Biochemist: Our starting design is a nanobody against a DUF6483 family protein from Thermocaproicibacter melissae.

The target: MFYENDWVMRQINMLVQFAARVIFHKDTVEYDIEDESNLTDTDDLYLKIQKLLQEGKICEAEDLLFENRSDTEAYLTLALDFYQKLSKMSDEELEQHNFSRQEIYDGLKEVLFRFKGMPELPVEL

The nanobody: DVQLQASGGGSVQAGGSLRLSCVASQNISIFFRMGWYRQVPGSQRERVALIARDNPYYAGSVEGRFTISRDNAKNSIYLQMNNLKPEDSAVYYCRAFSGDGYWGQGTQVTVSS

Structure prediction before any mutation:
């Protein structure tokens, strides 16, 4: 139903904005590689995830994200960027790759709930 | 350091059913994310079903036929597979995401025409 998808999209956007403001004191968050000649471990993870996404391997990209879970702000930025990019895909595109908008919401909640230093979330886990 | 044991595989005719079980050595309530994956020789493992806390998600090819469930009291997740098709034949693995990511030993499912 369009109503349910609209509601889930609002929750996703709200959680991303919440984390951006609370942790980073910003309105938005996007992952950027700052020095391409000296890649960090999180930069390497980002590049692997982007390659998987380009190949349409969304589930594999999410698996890799959780395999490398960390309490660093760089990791949180990467995870927020990841779910934001997925949220811009259509429902049809997500389903073609065995994913869903609800899964974006649940994955994002899991990342935020487990991040040390995150205050109480405005949603139930 | 988490041990996972998958079982319940076997041979079945197309249209039949099987139920896979995965038992964890530790309390699975500490895992927000667990799943079932399958692998055909020569291919990478593919995710079949994921349970994120209590919310299930499925690959399109199995939706409506497979049901993942969690029983924390028994430290187990399950995969109920109904209306099985020959293309469901694979080795099935369970997985828990507990930092390093752990795989269970596989259990073979063979569906004949």
């Amino acid at each position: 139903m369009f109503y349910e998808n609209d509601w889930v999209m609002r929750q996703i956007n709200m959680l991303v904005q919440f984390a951006a403001r609370v942790i980073f004191h910003k309105d938005t968050v996007e992952y950027d590689i700052e020095d391409e000649s000296n890649l960090t471990d999180t930069d390497d993870l980002y590049l692997k995830i982007q390659k998987l996404l380009q190949e349409g391997k969304i589930c594999e990209a999410e698996d890799l994200l959780f395999e490398n879970r960390s309490d660093t702000e760089a990791y949180l930025t990467l995870a927020l960027d990841f779910y934001q990019k997925l949220s811009k895909m259509s429902d049809e595109e997500l389903e073609q790759h065995n994913f869903s908008r609800q899964e974006i919401y649940d994955g994002l909640k899991e990342v935020l709930f487990r991040f040390k230093g995150m205050p109480e979330l405005p949603v139930e886990l | 350091d988490v041990q996972l044991q998958a079982s319940g595989g076997g041979s079945v005719q197309a249209g039949g059913s099987l139920r896979l079980s995965c038992v964890a050595s530790q309390n699975i309530s500490i895992f927000f994310r667990m799943g079932w994956y399958r692998q055909v020789p020569g291919s990478q493992r593919e995710r079949v079903a994921l349970i994120a806390r209590d919310n299930p998600y499925y690959a399109g090819s199995v939706e409506g036929r497979f049901t993942i469930s969690r029983d924390n009291a028994k430290n187990s997740i399950y995969l109920q597979m109904n209306n099985l098709k020959p293309e469901d034949s694979a080795v099935y693995y369970c997985r828990a995401f507990s930092g390093d990511g752990y795989w269970g030993q596989g259990t073979q499912v063979t569906v004949s025409s």

How does it sit?

Structural biologist: All structures and outcomes here are computed predictions, and real binding may differ. Numbering runs sequentially along each chain, without an antibody scheme. The nanobody covers an acidic, mostly helical surface. Its R33, R47 and R95 form salt bridges with the target's E62 and E110, E62 and E103, and E67, respectively. Its F32 and F97 add aromatic packing, while its Y37, N55 and Y57 supply hydrogen bonds. This design is our first incumbent, the best so far, against which mutants are judged.

Biochemist: Does G99I reduce the binder's affinity for the target?

Structural biologist: No, predicted affinity seems steady, so the incumbent stays. In CDR3, glycine only grazes target F66 and E67, and isoleucine only grazes E67 and R69. The added bulk finds little to hold.

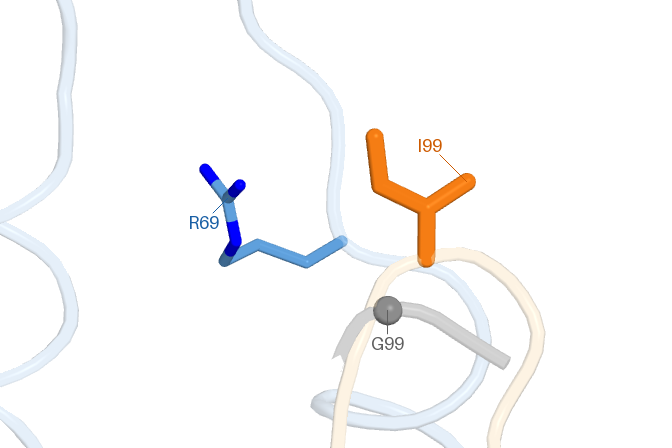
G99I near target R69, with the old side chain gray, the new one orange and target residues blue. The close-ups each come from a single predicted structure, whose polar contacts are dashed; the discussion ignores those that don't recur across predictions.

Biochemist: Is F32Y+G99F likely to strengthen binding?

Structural biologist: No, it is predicted to be about neutral, and neither mutation is kept. In CDR1, tyrosine rests against target E110 and L125, as phenylalanine does. The binder's F99 gains packing with target R69, but its R53 loses packing with L125, so small effects may cancel.

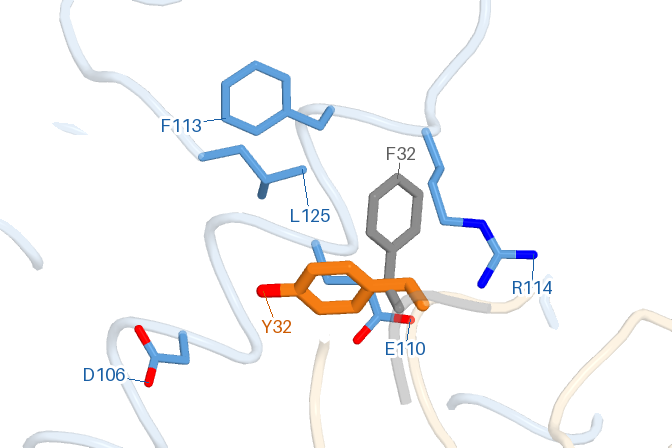
F32Y among target D106, E110, F113, R114 and L125.

Biochemist: Briefly: F97H and binding?

Structural biologist: It greatly impairs predicted binding. The CDR3 phenylalanine lies against target D63 and F66, whereas histidine keeps only D63. The binder shifts, its F32 meets target F66, and its R33 trades a salt bridge with target E110 for one with D63. A smaller, more polar ring probably suits F66 less well.

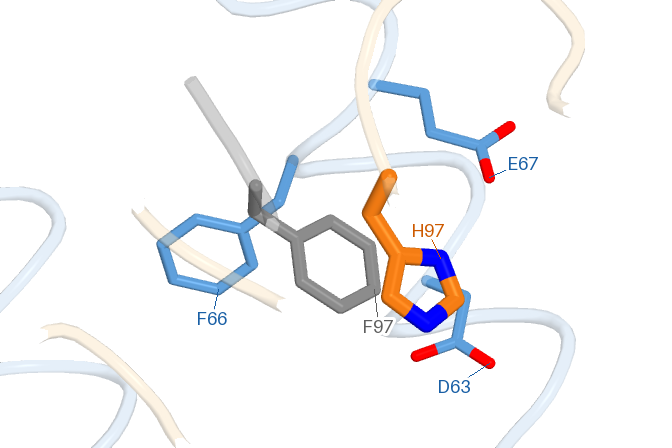
F97H beside target D63, F66 and E67.

Biochemist: Does the nanobody bind better with R95S?

Structural biologist: No, it is expected to bind worse. This CDR3 arginine packs against target E67 and pairs with its charge. Serine, short and neutral, makes no lasting contact.

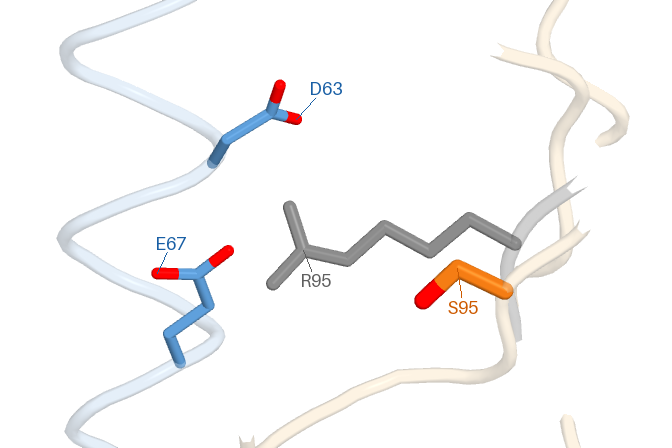
R95S with target D63 and E67.

Biochemist: Claim: L50T+Y57R is a better binder than the incumbent. Agree or disagree?

Structural biologist: Disagree; predicted binding is far worse. In CDR2, L50 just brushes target E62 and E103, while Y57 lies across target Q102, E103 and D106, hydrogen bonding to D106 and the Q102 backbone. The mutant cannot be placed reliably. Losing the tyrosine is a plausible cause, but the two mutations aren't separated.

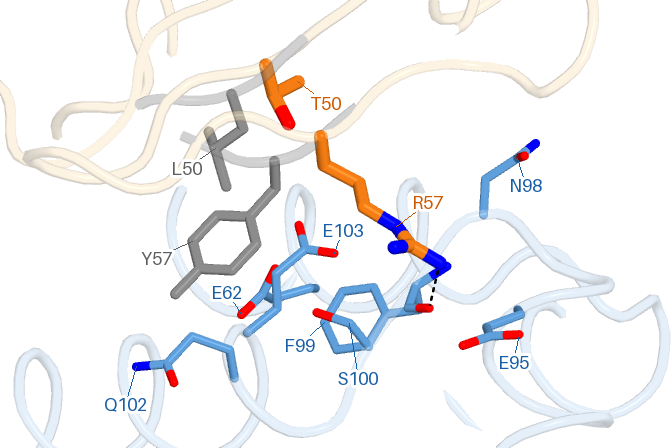
L50T+Y57R with nearby target residues, including E62, Q102 and E103.

Biochemist: Does F97N reduce affinity?

Structural biologist: Yes, modelled affinity decreases. Asparagine only skims target D63 and F66, where the ring packs. Binder R33 again swaps target E110 for D63, and binder R95 loses its packing against E67. Both polar replacements suggest that this site needs a large hydrophobic group.

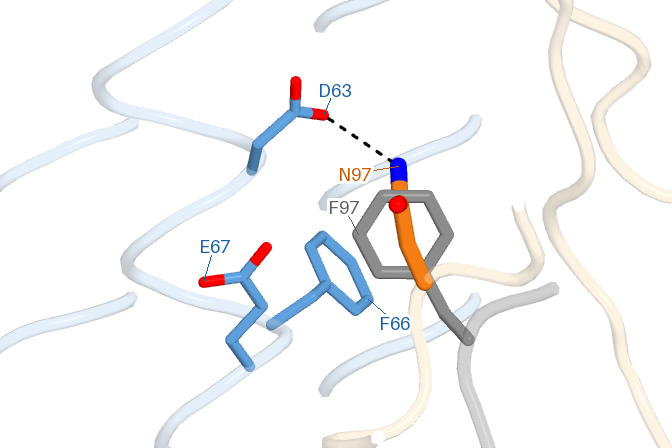
F97N near target D63, F66 and E67.

Biochemist: Is N55M likely to strengthen binding?

Structural biologist: No, it is predicted to weaken it. The CDR2 asparagine sits against target D106 and hydrogen bonds to it. Methionine's side chain has no donor and hardly meets that aspartate.

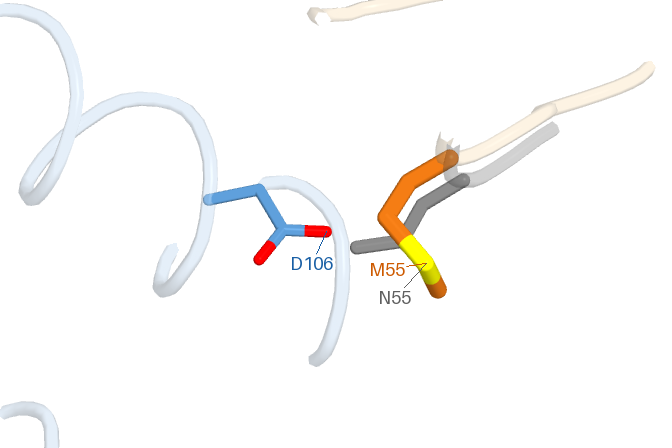
N55M beside target D106.

Biochemist: Briefly: R95E and binding?

Structural biologist: It severely impairs computed binding. The bridge to target E67 disappears, and glutamate finds no stable partner. The binder shifts, with its R53 taking over target E110 from R33. The penalty exceeds serine's, probably because a negative charge is repelled by target D63 and E67.

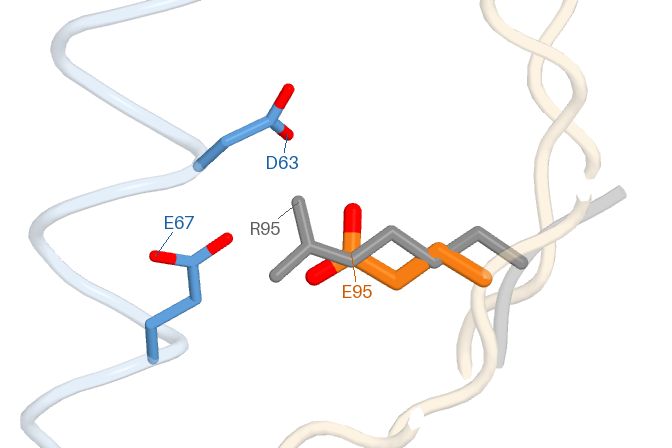
R95E near target D63 and E67.

Biochemist: Does the nanobody bind better with G99V?

Structural biologist: No, about the same in the prediction, so glycine stays. Valine merely brushes target E67, where glycine brushes F66 and E67. This position looks peripheral.

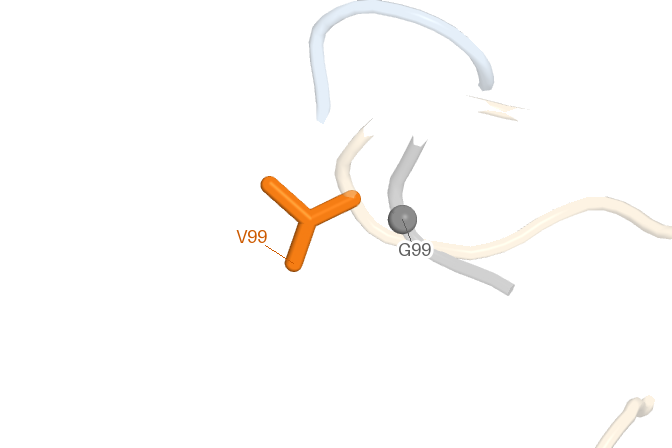
G99V, with no target residue close enough to draw.

Biochemist: Claim: the F32K mutant beats the incumbent. Agree or disagree?

Structural biologist: Disagree; it is expected to bind far worse. Phenylalanine leans on target E110 and L125, but with lysine no trustworthy arrangement emerges, so there are no new contacts to read. Despite the nearby acid, this spot seems to need nonpolar surface.

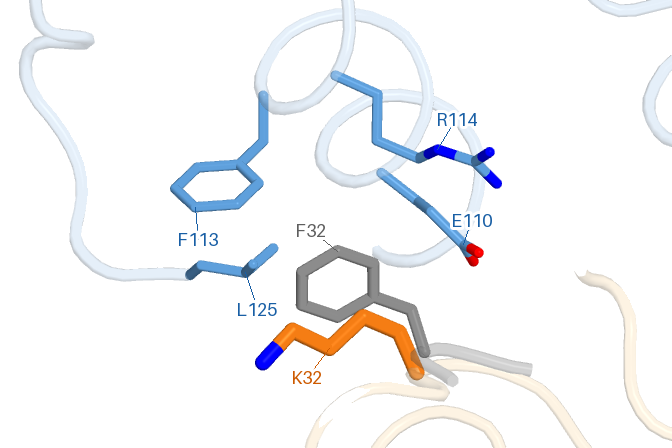
F32K with target E110, F113, R114 and L125.

Biochemist: Does R53F reduce affinity?

Structural biologist: No, predicted affinity rises sharply, and this mutant becomes the incumbent. The CDR2 arginine contacts target L125 and hydrogen bonds to its backbone. Phenylalanine gives up that bond but spreads across target D106, K109, E110 and L125, although binder R33 loses its packing with E110. Charged side chains have hydrocarbon stems, and the ring probably benefits from covering them.

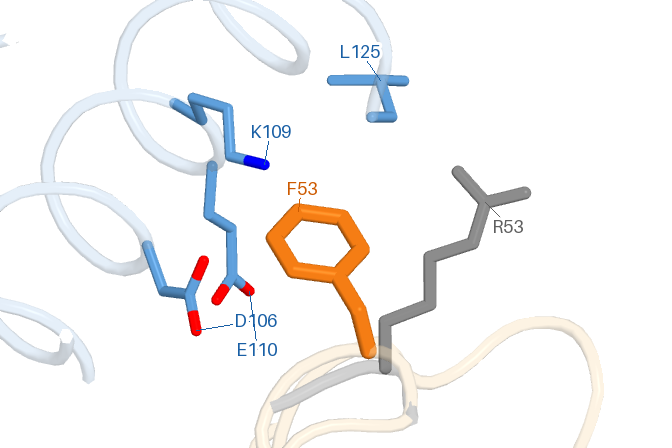
R53F among target D106, K109, E110 and L125.

Biochemist: Is adding F32L+R95S likely to strengthen binding?

Structural biologist: No, it is predicted to weaken it greatly. Binder F32 now nestles against target E110, F113 and R114, while binder R95 still bridges to E67. Neither replacement holds a contact, and binder F97 loses target D63. R95S is already unfavorable alone in the starting design, so leucine's share is uncertain.

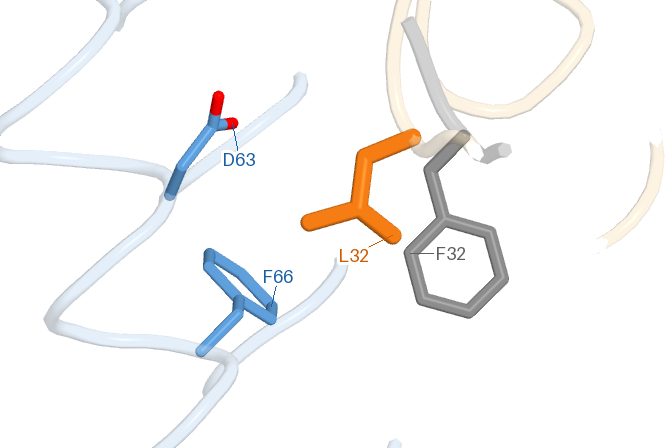
F32L near target D63 and F66, with the old binder laid onto the new pose.

Biochemist: Briefly: N55H and binding?

Structural biologist: Little effect is expected, and asparagine stays. Histidine loses the packing against target D106 but preserves the hydrogen bond. Set beside methionine, that suggests the bond is what counts.

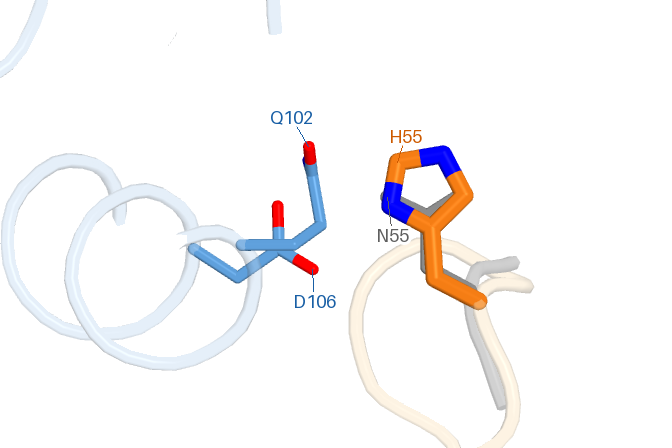
N55H beside target Q102 and D106.

Biochemist: Does the nanobody bind better with F53E+G99R?

Structural biologist: No, far worse by prediction. Glutamate loses all the ring's packing with target D106, K109, E110 and L125, while arginine scarcely reaches E67. Binder F32 also leaves target F113 and R114, though binder R47 gains a bridge to D63. An acid among acids is the likelier culprit, but neither mutation is isolated.

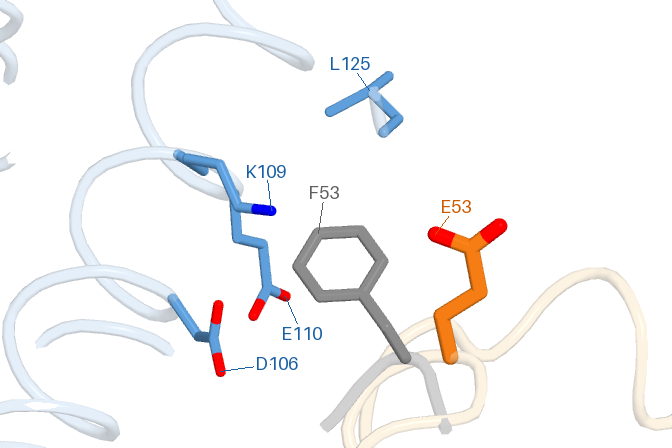
F53E with target D106, K109, E110 and L125.

Biochemist: Claim: F32I makes a better binder than the incumbent. Agree or disagree?

Structural biologist: Agree, modelled binding is better, and F32I joins R53F in the incumbent. Isoleucine packs against the same target residues as phenylalanine: E110, F113 and R114. Its compact, branched shape may fit more comfortably, but the contacts don't explain the gain.

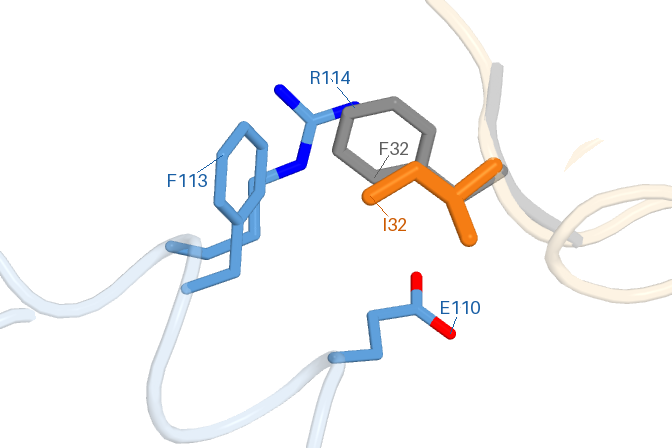
F32I beside target E110, F113 and R114.

Biochemist: Does N55Y reduce affinity?

Structural biologist: Yes, computed affinity falls. Asparagine's hydrogen bond to target D106 gives way to a glancing touch. Tyrosine has a donor, but its long ring probably carries the hydroxyl out of position.

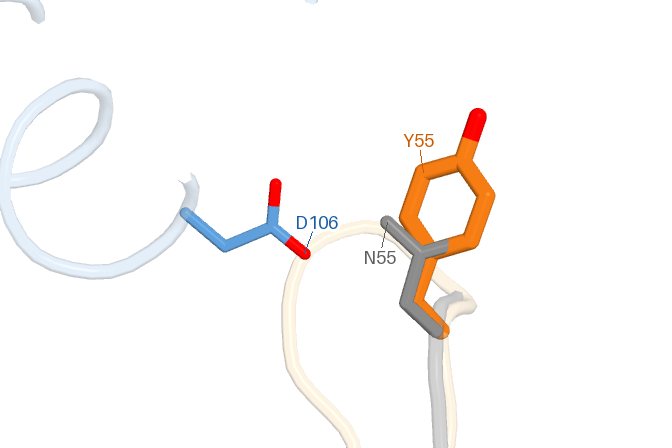
N55Y near target D106.

Biochemist: Is A52V+S98D likely to strengthen binding?

Structural biologist: Yes, stronger binding is predicted, and both mutations are kept. In CDR2, valine packs against target D106, which alanine hardly reaches. In CDR3, serine has no regular partner, while aspartate lightly touches target R114, perhaps with some charge attraction. Binder R33 gains packing with target E62, and binder F53 loses it with D106. Either mutation, or both, could account for the gain.

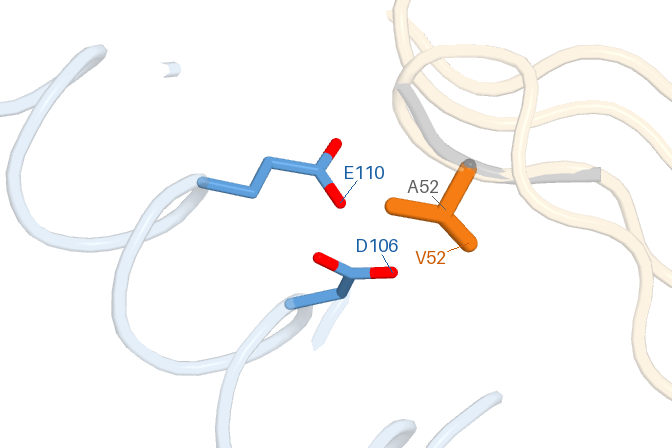
A52V beside target D106 and E110.

Biochemist: Which design comes out best overall?

Structural biologist: F32I+A52V+R53F+S98D, which has a confidently modelled interface and is predicted to bind far better than the start.

Its sequence: DVQLQASGGGSVQAGGSLRLSCVASQNISIFIRMGWYRQVPGSQRERVALIVFDNPYYAGSVEGRFTISRDNAKNSIYLQMNNLKPEDSAVYYCRAFDGDGYWGQGTQVTVSS

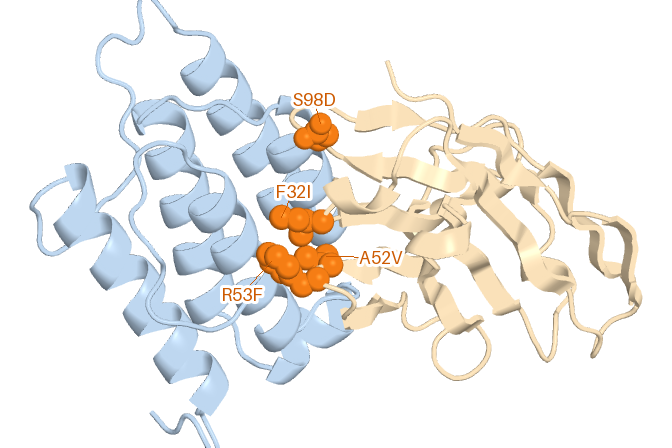
The final complex, with the target pale blue, the binder pale orange and side chains that differ from the start as orange spheres.

Biochemist: So what does this target want from a binder?

Structural biologist: The predictions favor well-placed arginines alongside hydrophobic packing. The binder's R33, R47 and R95 pair with the target's E62, D63, E67, E103 and E110, while the binder's Y37 and Y57 hydrogen bond to target D63 and D106. Of those binder residues, only R95 is varied alone. Binder position 55 favors a compact donor for target D106, either asparagine or histidine.

For packing, they favor phenylalanine at binder position 97 against target F66, phenylalanine at 53 across target K109, E110 and L125, and isoleucine at 32 against target E110, F113 and R114. Binder V52 and D98 are favored as a pair, while position 99 tolerates hydrophobic substitutions without gain.

They argue against serine or especially glutamate at binder position 95, polar replacements at 97, methionine or tyrosine at 55, lysine at 32, and probably an acid at 53 or the loss of Y57. Even on this acidic surface, positive charge seems useful mainly where it forms a salt bridge, and elsewhere a hydrophobic side chain can do better.